# Mutating a nanobody against a bacterial DUF433 protein

The target was a bacterial protein containing a DUF433 domain, and the sequence used may represent only one domain of it. Its site combined helical surface with adjoining loops, offering hydrophobic, aromatic and charged side chains. The binder was a nanobody of 115 residues. All structures and binding effects described here came from computation, and none was tested by experiment.

Target sequence: MPTVQRSIRIQEKTFREIEQIVRESGKEFSAVTNELLEEAVRMQRCSGIVFSEGTAGRRARIAGTGIEVWEVIGAYKSVNKDFNRLQKAYHWLTGQQLRSAVGYYRAYPEEIDRLIKQNEELTREDVHKRYPFLVRGSR

Starting nanobody: QVQLQESGGGLVQAGGSLRLSCAASGSIAGALLMTWYRQAPGKQREWVATMLQSGSTYYASSVEGRFTLSRDNAKNTVYLQMNSLKPEDTAVYYCNLFIQGVFYWGQGTQVTVSS

Computed backbone of the complex, before any changes:
């Protein structure tokens, strides 16, 4: 991904907090800082969304729920983007919570589609481990 | 067409434990939601717990801390571990899976908790 270089001054307290994250994660300072900036920008654009560590990195989640946006959008697509059916499936969530996930997908569709596809590939791999003739038997 | 069979219900004294099983006739690896509901005589069906495909779990406040969802994809089975059972947990428990936009239901298993 292309990058640009600019110089900024960071308040000492904020810098120390970033350094603590660097030490805890083992990532480079620039990597941590880019993640924090990107997430902050995305949260400004998309209300009701927070970021936290997932299996393959940091992922967008519906605030207050722990539910990852990609998982909700996968369900949304499975009901042909019928919001009422999505709400019925996630009946313990509010409509506003679900709309936050849909809004995030609308803003960042490539990210979410990639995560859904990644999950579909992992699911297919698990099925092939359990039913290996599906890999060998069709020829 | 996925068929679901619940088992593991029965009679238990208050404070006891039961583990419910929901065995599916096909793979559950693609199930987006795996849910237990219960219905007591004369009452409406109530949500108990849901597990997402990712493994994240969510519980009704009445059971949180006492019930635990789990699954075994190799056996195509979803489990509900019920501990510290109370008479108010007495109900028929139903398994529900959400797969490719379709909800599948089992026929239910009776749980009875005596005081």
């Amino acid at each position: 991904m292309p990058t640009v270089q600019r110089s900024i001054r960071i308040q000492e307290k904020t810098f120390r907090e970033i350094e603590q994250i660097v030490r805890e994660s083992g990532k480079e300072f620039s990597a941590v800082t880019n993640e924090l900036l990107e997430e902050a920008v995305r949260m400004q654009r998309c209300s009701g969304i927070v970021f936290s560590e997932g299996t393959a990195g940091r992922r967008a989640r519906i605030a207050g729920t722990g539910i990852e946006v990609w998982e909700v959008i996968g369900a949304y697509k499975s009901v042909n983007k019928d919001f009422n059916r999505l709400q019925k499936a996630y009946h313990w969530l509010t409509g506003q919570q679900l709309r936050s996930a849909v809004g995030y997908y609308r803003a960042y569709p490539e990210e979410i589609d990639r995560l859904i596809k990644q999950n579909e590939e992992l699911t297919r791999e698990d099925v092939h481990k359990r039913y290996p003739f599906l890999v060998r038997g069709s020829r | 067409q996925v068929q679901l069979q619940e088992s593991g219900g029965g009679l238990v004294q208050a404070g006891g434990s039961l583990r419910l099983s929901c065995a599916a006739s096909g793979s559950i690896a693609g199930a987006l939601l795996m849910t237990w509901y219960r219905q007591a005589p004369g009452k409406q069906r109530e949500w108990v717990a849901t597990m997402l495909q990712s493994g994240s779990t969510y519980y009704a406040s009445s059971v949180e801390g006492r019930f635990t969802l789990s699954r075994d994809n190799a056996k195509n089975t979803v489990y509900l571990q019920m501990n510290s059972l109370k008479p108010e947990d007495t109900a028929v428990y139903y398994c529900n899976l959400f797969i490719q936009g379709v909800f599948y239901w089992g026929q239910g298993t009776q749980v009875t908790v005596s005081s």

Residues were numbered sequentially along each chain, without an antibody numbering scheme. Every mutation was made in the binder, and each mutant was built from and compared with the current lead, initially the starting nanobody.

## The Trp92 patch and the helical rim

The first mutation was Thr50→Trp in CDR2, where the threonine had rested against target Trp92. In the model, this rendered the binder far less sticky toward the target. No reliable bound arrangement emerged, and the mutant was dropped. A bulky indole probably could not fit where a small side chain already reached the target's own tryptophan.

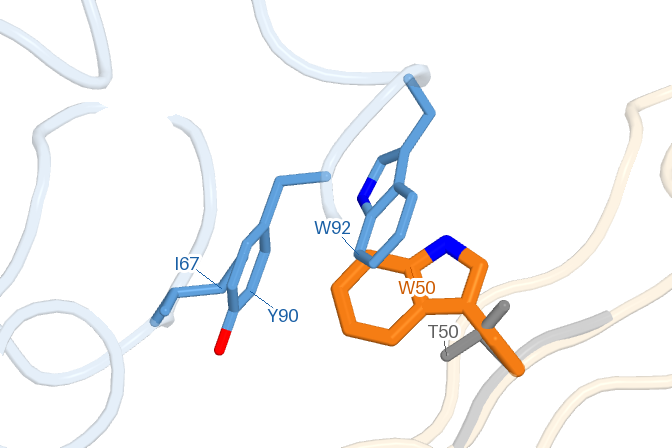
Thr50→Trp is laid onto the earlier pose beside target Ile67, Tyr90 and Trp92, with the old side chain gray, the new one orange and target residues blue. Only one of the repeated predictions is pictured each time, with dashes for its possible hydrogen bonds; some don't hold up in repeat predictions, and the text doesn't count them.

Ser27→Phe in CDR1 was paired with Gly101→Gln in CDR3. The serine had only grazed target Val127, while the glycine's backbone had hydrogen-bonded to target Arg85. Relative to the current lead, predicted binding deteriorated sharply. The mutant found no dependable pose and was set aside. Glycine allows backbone shapes that glutamine disfavors, so CDR3 may have been distorted, but the new phenylalanine could equally have been responsible.

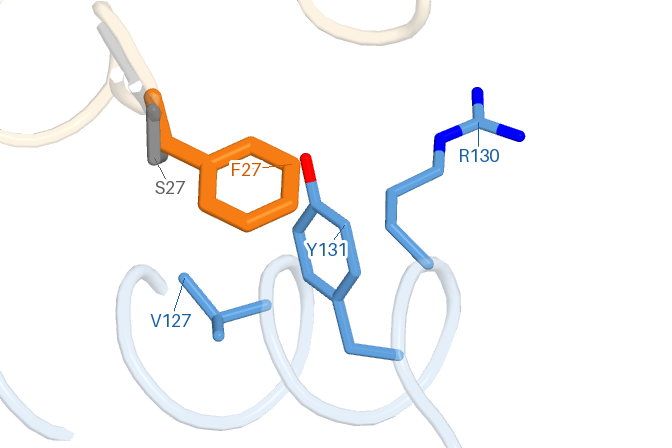
Ser27→Phe is laid onto the earlier pose near target Val127, Arg130 and Tyr131.

Leu32→Ile and Leu52→Ile came next. Binder Leu32 in CDR1 had touched target Ala75, and Leu52 in CDR2 had nestled among target Ile67, Glu71 and Trp92. Modeling suggested that the binder lost affinity, so neither mutation was kept. Ile32 still reached target Ala75, but Ile52 no longer met target Glu71, and binder Gln53 lost its hydrogen bonds to target Glu71, Asn119 and Thr123. New bonds from binder Tyr58 to target Gly66 and binder Asn73 to target Arg130 apparently did not compensate. The altered shape at position 52 may have displaced its neighbor, although the mutations were not separated.

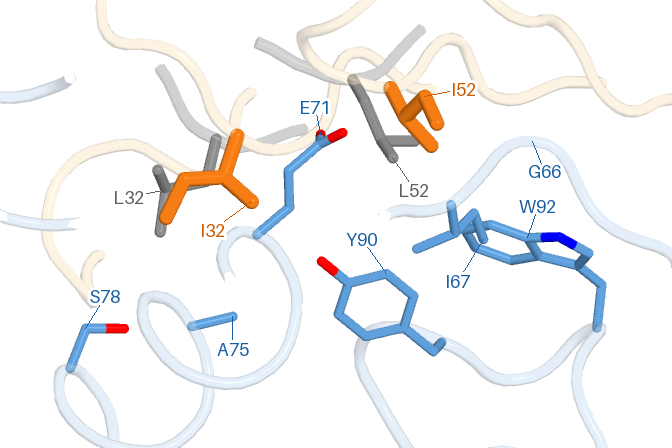
Leu52→Ile and Leu32→Ile are shown with target Ile67, Glu71, Ala75 and Trp92.

Another mutant combined Leu52→Phe with Tyr58→Phe. Both original CDR2 residues had leaned on target Ile67 and Trp92, with the leucine also touching target Glu71 and the tyrosine hydrogen-bonding to the backbone of target Thr65. In prediction, this looked like a much worse binder than the current lead. It could not be placed with confidence and was discarded. Crowding at position 52, loss of the hydroxyl at 58, or both could have accounted for this.

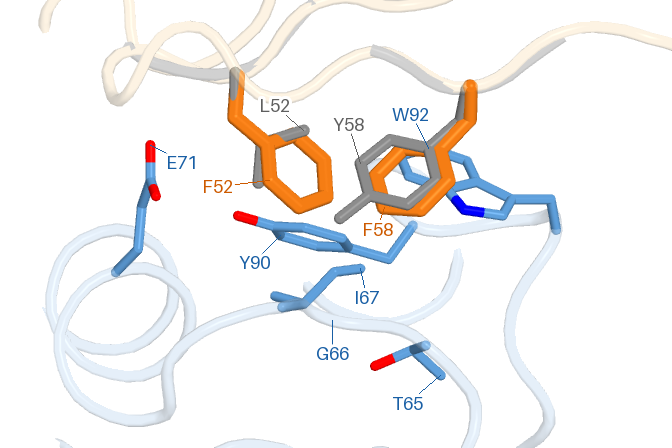
Leu52→Phe and Tyr58→Phe are laid onto the earlier pose near target Thr65, Ile67, Glu71 and Trp92.

## The CDR loops along the helices

Leu32→Gly was made together with Gln100→Leu. Binder Leu32 had lain against target Ala75, whereas Gln100 in CDR3 had just brushed target Ser78. The pair greatly weakened predicted binding and was not retained. Gly32 made no lasting contact, Leu100 still only brushed target Ser78, and the whole pose shifted. Binder Gly101 gained a backbone hydrogen bond to target Ser78 and binder Phe103 reached target Lys88, but binder Asn76 lost its bond to target Tyr131. Removing the side chain at 32 plausibly took away a support against the helix, though Leu100 may have contributed.

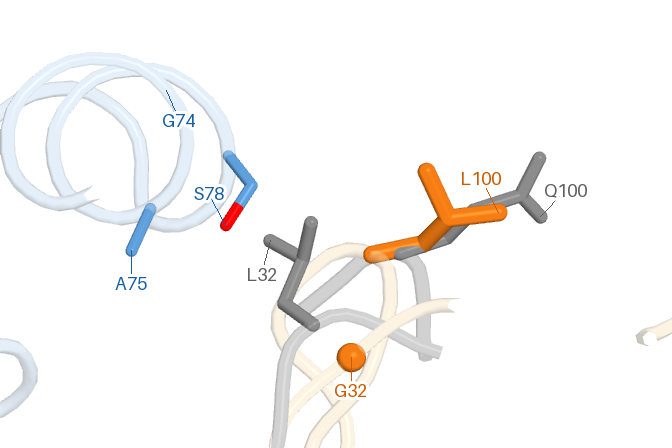
Leu32→Gly and Gln100→Leu are shown with target Gly74, Ala75 and Ser78.

Ala29→Met in CDR1 was combined with Leu52→Val. The alanine had made glancing contact with target Thr123, Asp126 and Val127, and the leucine had sat among target Ile67, Glu71 and Trp92. The mutations rendered the modeled binder stickier toward the target, and this mutant became the current lead.

Met29 settled against target Asp126, while Val52 kept the leucine's partners. Binder Gln53 now touched target Trp70, and binder Ser54 and Ser56 hydrogen-bonded to the backbone of target Gly66. Bonds were lost between binder Tyr37 and target His91, binder Gln53 and target Thr123, and binder Tyr58 and target Thr65, with Tyr58 now bonding to target Gly66. The shorter valine may have let CDR2 sit closer while methionine extended the reach of CDR1, but neither could be credited alone.

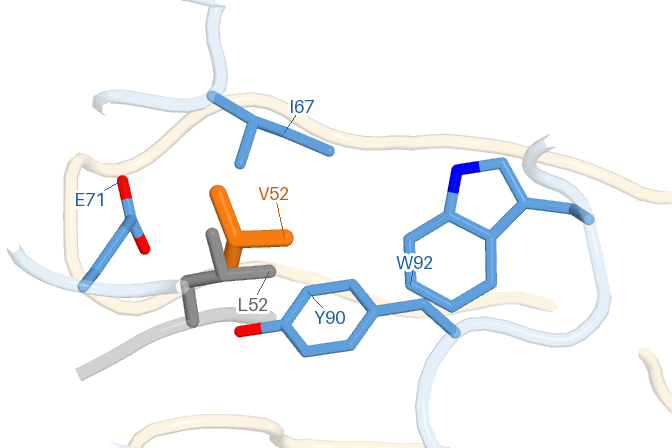
Leu52→Val is shown among target Ile67, Glu71, Tyr90 and Trp92.

On this lead, Val52→Ile was paired with Phe98→Met. The valine had contacted target Ile67, Glu71 and Trp92, and the CDR3 phenylalanine had covered target Ala75 and Val79. Computed binding deteriorated severely. With no trustworthy pose, the mutant was abandoned. Isoleucine at 52 had now appeared in both of its mutants alongside a predicted loss, hinting at a poor fit, but replacing a rigid ring with flexible methionine at 98 was also a plausible cause.

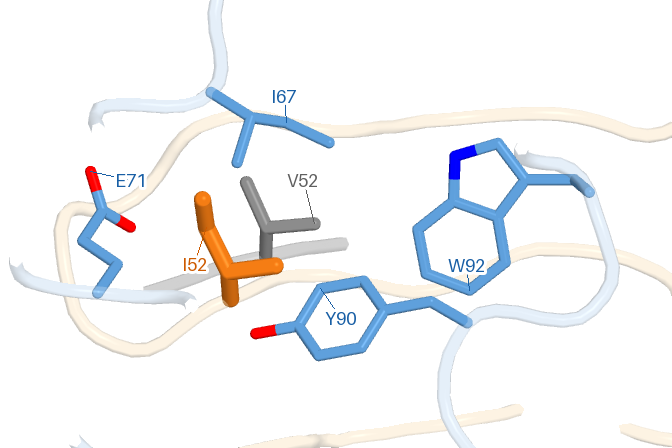
Val52→Ile is shown among target Ile67, Glu71, Tyr90 and Trp92.

Gly26→Ala altered a CDR1 residue that had scarcely reached target Tyr131. Modeling suggested that the binder retained about the same affinity, and the lead stayed unchanged. Ala26 had no consistent partner. Binder Gly30 gained a backbone hydrogen bond to target Thr123, and binder Leu32 reached target Trp70 and Gly74. Meanwhile, binder Asn76, Phe98 and Gly101 lost interactions with target Tyr131, Val79 and Ser78, respectively. These gains and losses may have roughly cancelled.

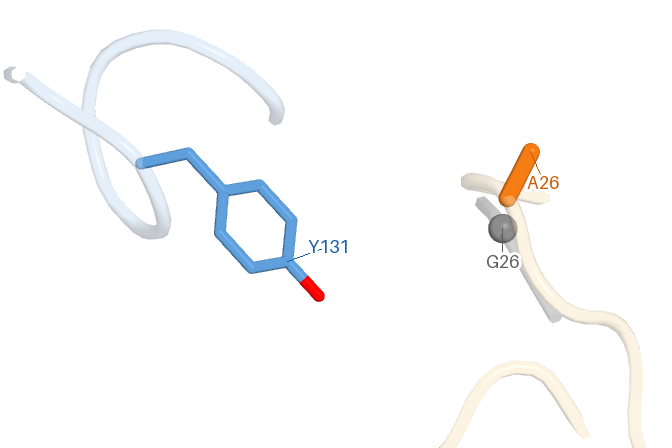
Gly26→Ala is shown near target Tyr131.

## The Gly66 loop and the neighboring hydrophobic surface

Leu32→Asp was tried with Tyr58→Phe. The leucine had touched target Ala75, while the tyrosine had lain against target Ile67 and Trp92 and hydrogen-bonded to the backbone of target Gly66. The modeled mutant looked like a far poorer binder than the current lead. It yielded no credible complex and was rejected. Aspartate would have brought a negative charge to a nonpolar spot near target Glu71, and phenylalanine could not supply the hydrogen bond, so either might have been costly.

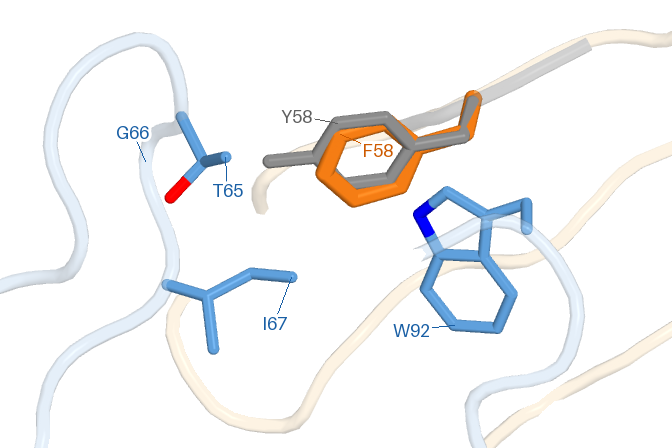
Tyr58→Phe is laid onto the earlier pose beside target Thr65, Gly66, Ile67 and Trp92.

Leu33→Phe in CDR1 accompanied Ser56→Val in CDR2. The leucine had fitted against target Ala89 and Tyr90, and the serine had touched target Gly66 and hydrogen-bonded to its backbone. Together, the mutations were predicted to weaken binding drastically. No settled pose was found, and neither was carried forward. The ring may have been too large for the space at 33, while valine removed the hydroxyl that had engaged the target loop.

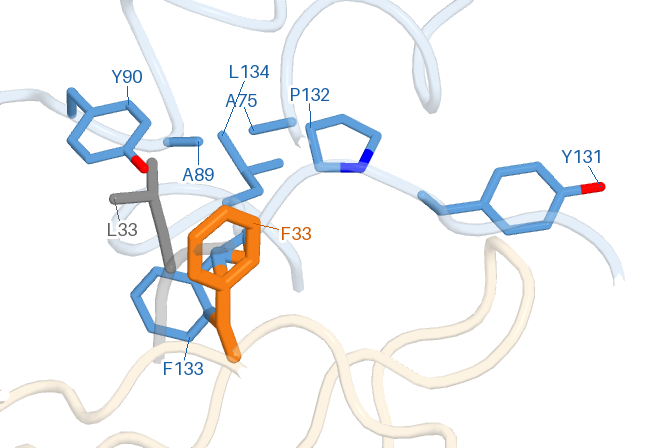
Leu33→Phe is shown with target residues including Ala75, Ala89 and Tyr90.

Tyr58→Asp was then made alone, replacing the residue that had spanned target Gly66, Ile67 and Trp92. The computed result was a binder far less sticky toward the target. It had no convincing bound position and was dropped. This single mutation tied the loss to position 58, where a short, charged side chain presumably could neither cover the hydrophobic patch nor reach the backbone as tyrosine had.

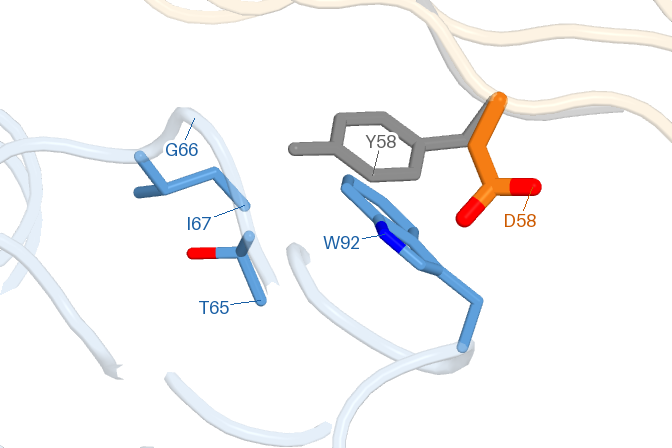
Tyr58→Asp is laid onto the earlier pose beside target Thr65, Gly66, Ile67 and Trp92.

Ser54→Met replaced a CDR2 residue that had touched target Glu68 and hydrogen-bonded to target Glu71 and the Gly66 backbone. Relative to the current lead, predicted binding persisted essentially unchanged, and serine was kept. Met54 gave up those hydrogen bonds but lay along target Glu68, Trp70 and Glu71. The broader packing seemed to offset the lost polar interactions.

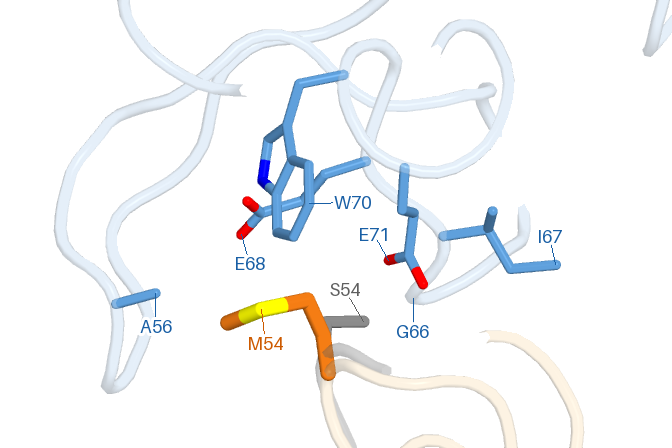
Ser54→Met is shown with target Gly66, Glu68, Trp70 and Glu71.

Leu32→Thr was combined with Tyr58→Leu, changing the residue against target Ala75 and the one against target Gly66, Ile67 and Trp92. Modeling suggested a loss of affinity, so the lead stood. Thr32 only skimmed target Glu71, Ala75 and Tyr90, and Leu58 retained just target Trp92. Binder Leu33 also reached that tryptophan, but binder Trp47 lost it, binder Gln53 lost its bond to target Asn119, and binder Phe98 left target Ala75. Both smaller side chains probably covered too little surface. Still, a pose survived without a hydroxyl at 58, so that group alone was unlikely to explain the collapse of the Phe58 mutants.

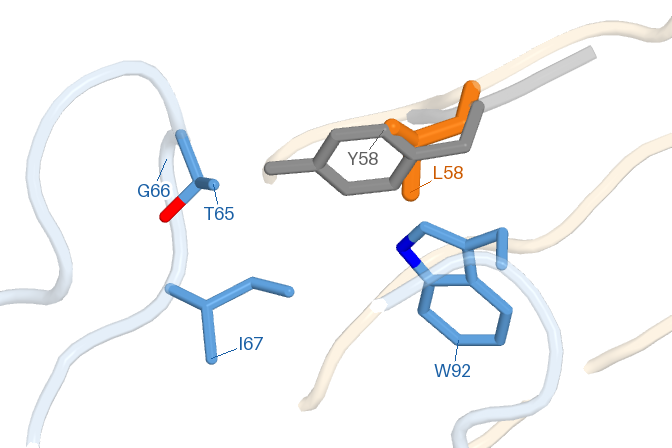
Tyr58→Leu is shown with target Thr65, Gly66, Ile67 and Trp92.

## CDR1 against the helices

Leu32→Tyr was made alone, at the position where leucine had contacted target Ala75. The mutant looked like a better binder in the model and became the current lead. Tyr32 stretched across target Gly74, Ala75 and Ser78 and hydrogen-bonded to the Gly74 backbone, while binder Phe98 gave up its contact with target Ala75. Those small target residues probably left a shallow stretch of helix that a flat ring could cover and a hydroxyl could reach. That reading agreed with the predicted losses in the mutants carrying Ile, Gly, Asp or Thr here, although each of those had a second mutation.

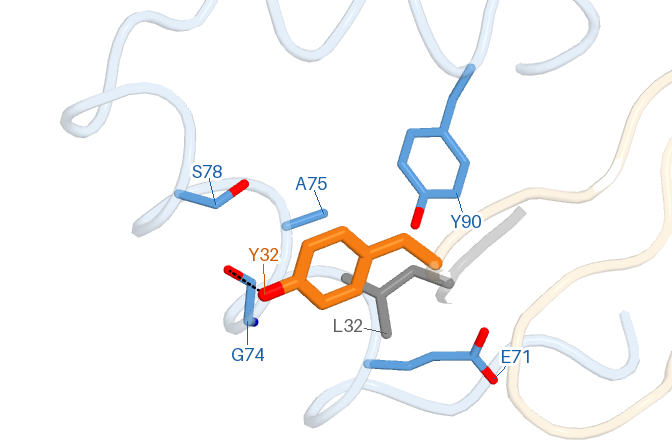
Leu32→Tyr is shown with target Glu71, Gly74, Ala75, Ser78 and Tyr90.

Gly30→Asn changed a CDR1 residue that had made only faint contact with target Thr123. The mutation left predicted binding about where it was and was not adopted. Asn30 rested more fully against target Thr123, but this added contact brought no evident benefit.

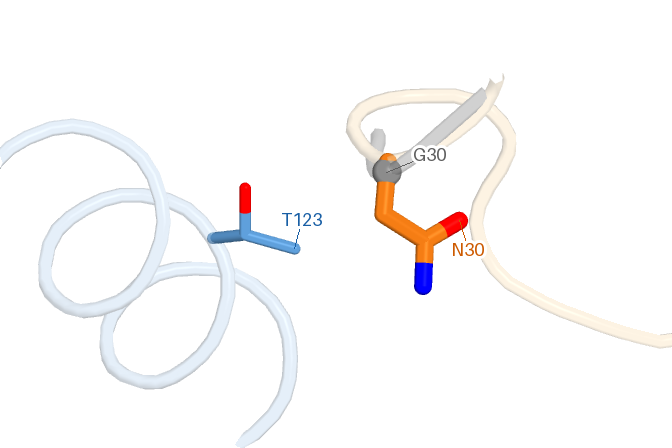
Gly30→Asn is shown beside target Thr123.

## The complete interface

The best design carried Ala29→Met, Leu32→Tyr and Leu52→Val. Its interface was modeled with confidence, and it was predicted to bind far better than the starting nanobody.

Final nanobody: QVQLQESGGGLVQAGGSLRLSCAASGSIMGAYLMTWYRQAPGKQREWVATMVQSGSTYYASSVEGRFTLSRDNAKNTVYLQMNSLKPEDTAVYYCNLFIQGVFYWGQGTQVTVSS

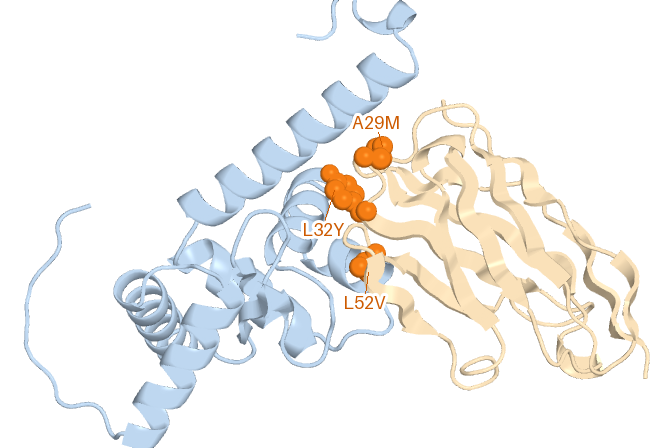
The final complex is shown with the target pale blue, the binder pale orange and the side chains that differ from the start as orange spheres.

## What the target wants from a binder

The predictions favored close hydrophobic coverage of target Ile67 and Trp92. Binder Thr50 and Val52 supplied compact side chains there, flanked by aromatic Trp47 and Tyr58. Around them, binder Ser54, Ser56 and Tyr58 hydrogen-bonded to the target Gly66 backbone, and binder Gln53 engaged target Glu71 and Asn119.

Along the helices, the clearest preference was for tyrosine at binder position 32, lying over target Gly74, Ala75 and Ser78. Hydrophobic binder Leu33, Phe98 and Phe103 gathered around target Ala89, and the backbone of binder Gly101 bonded to target Ser78 and Arg85. Binder Met29 reached target Thr123 and Asp126, though its benefit was never separated from that of Val52. Binder positions 26, 30 and 54 each tolerated the substitution tried.

The predictions argued most directly against tryptophan at binder position 50 and aspartate at 58. With less certainty, because the mutations came in pairs, they also disfavored isoleucine or phenylalanine at 52, small or acidic residues at 32, and phenylalanine or leucine at 58.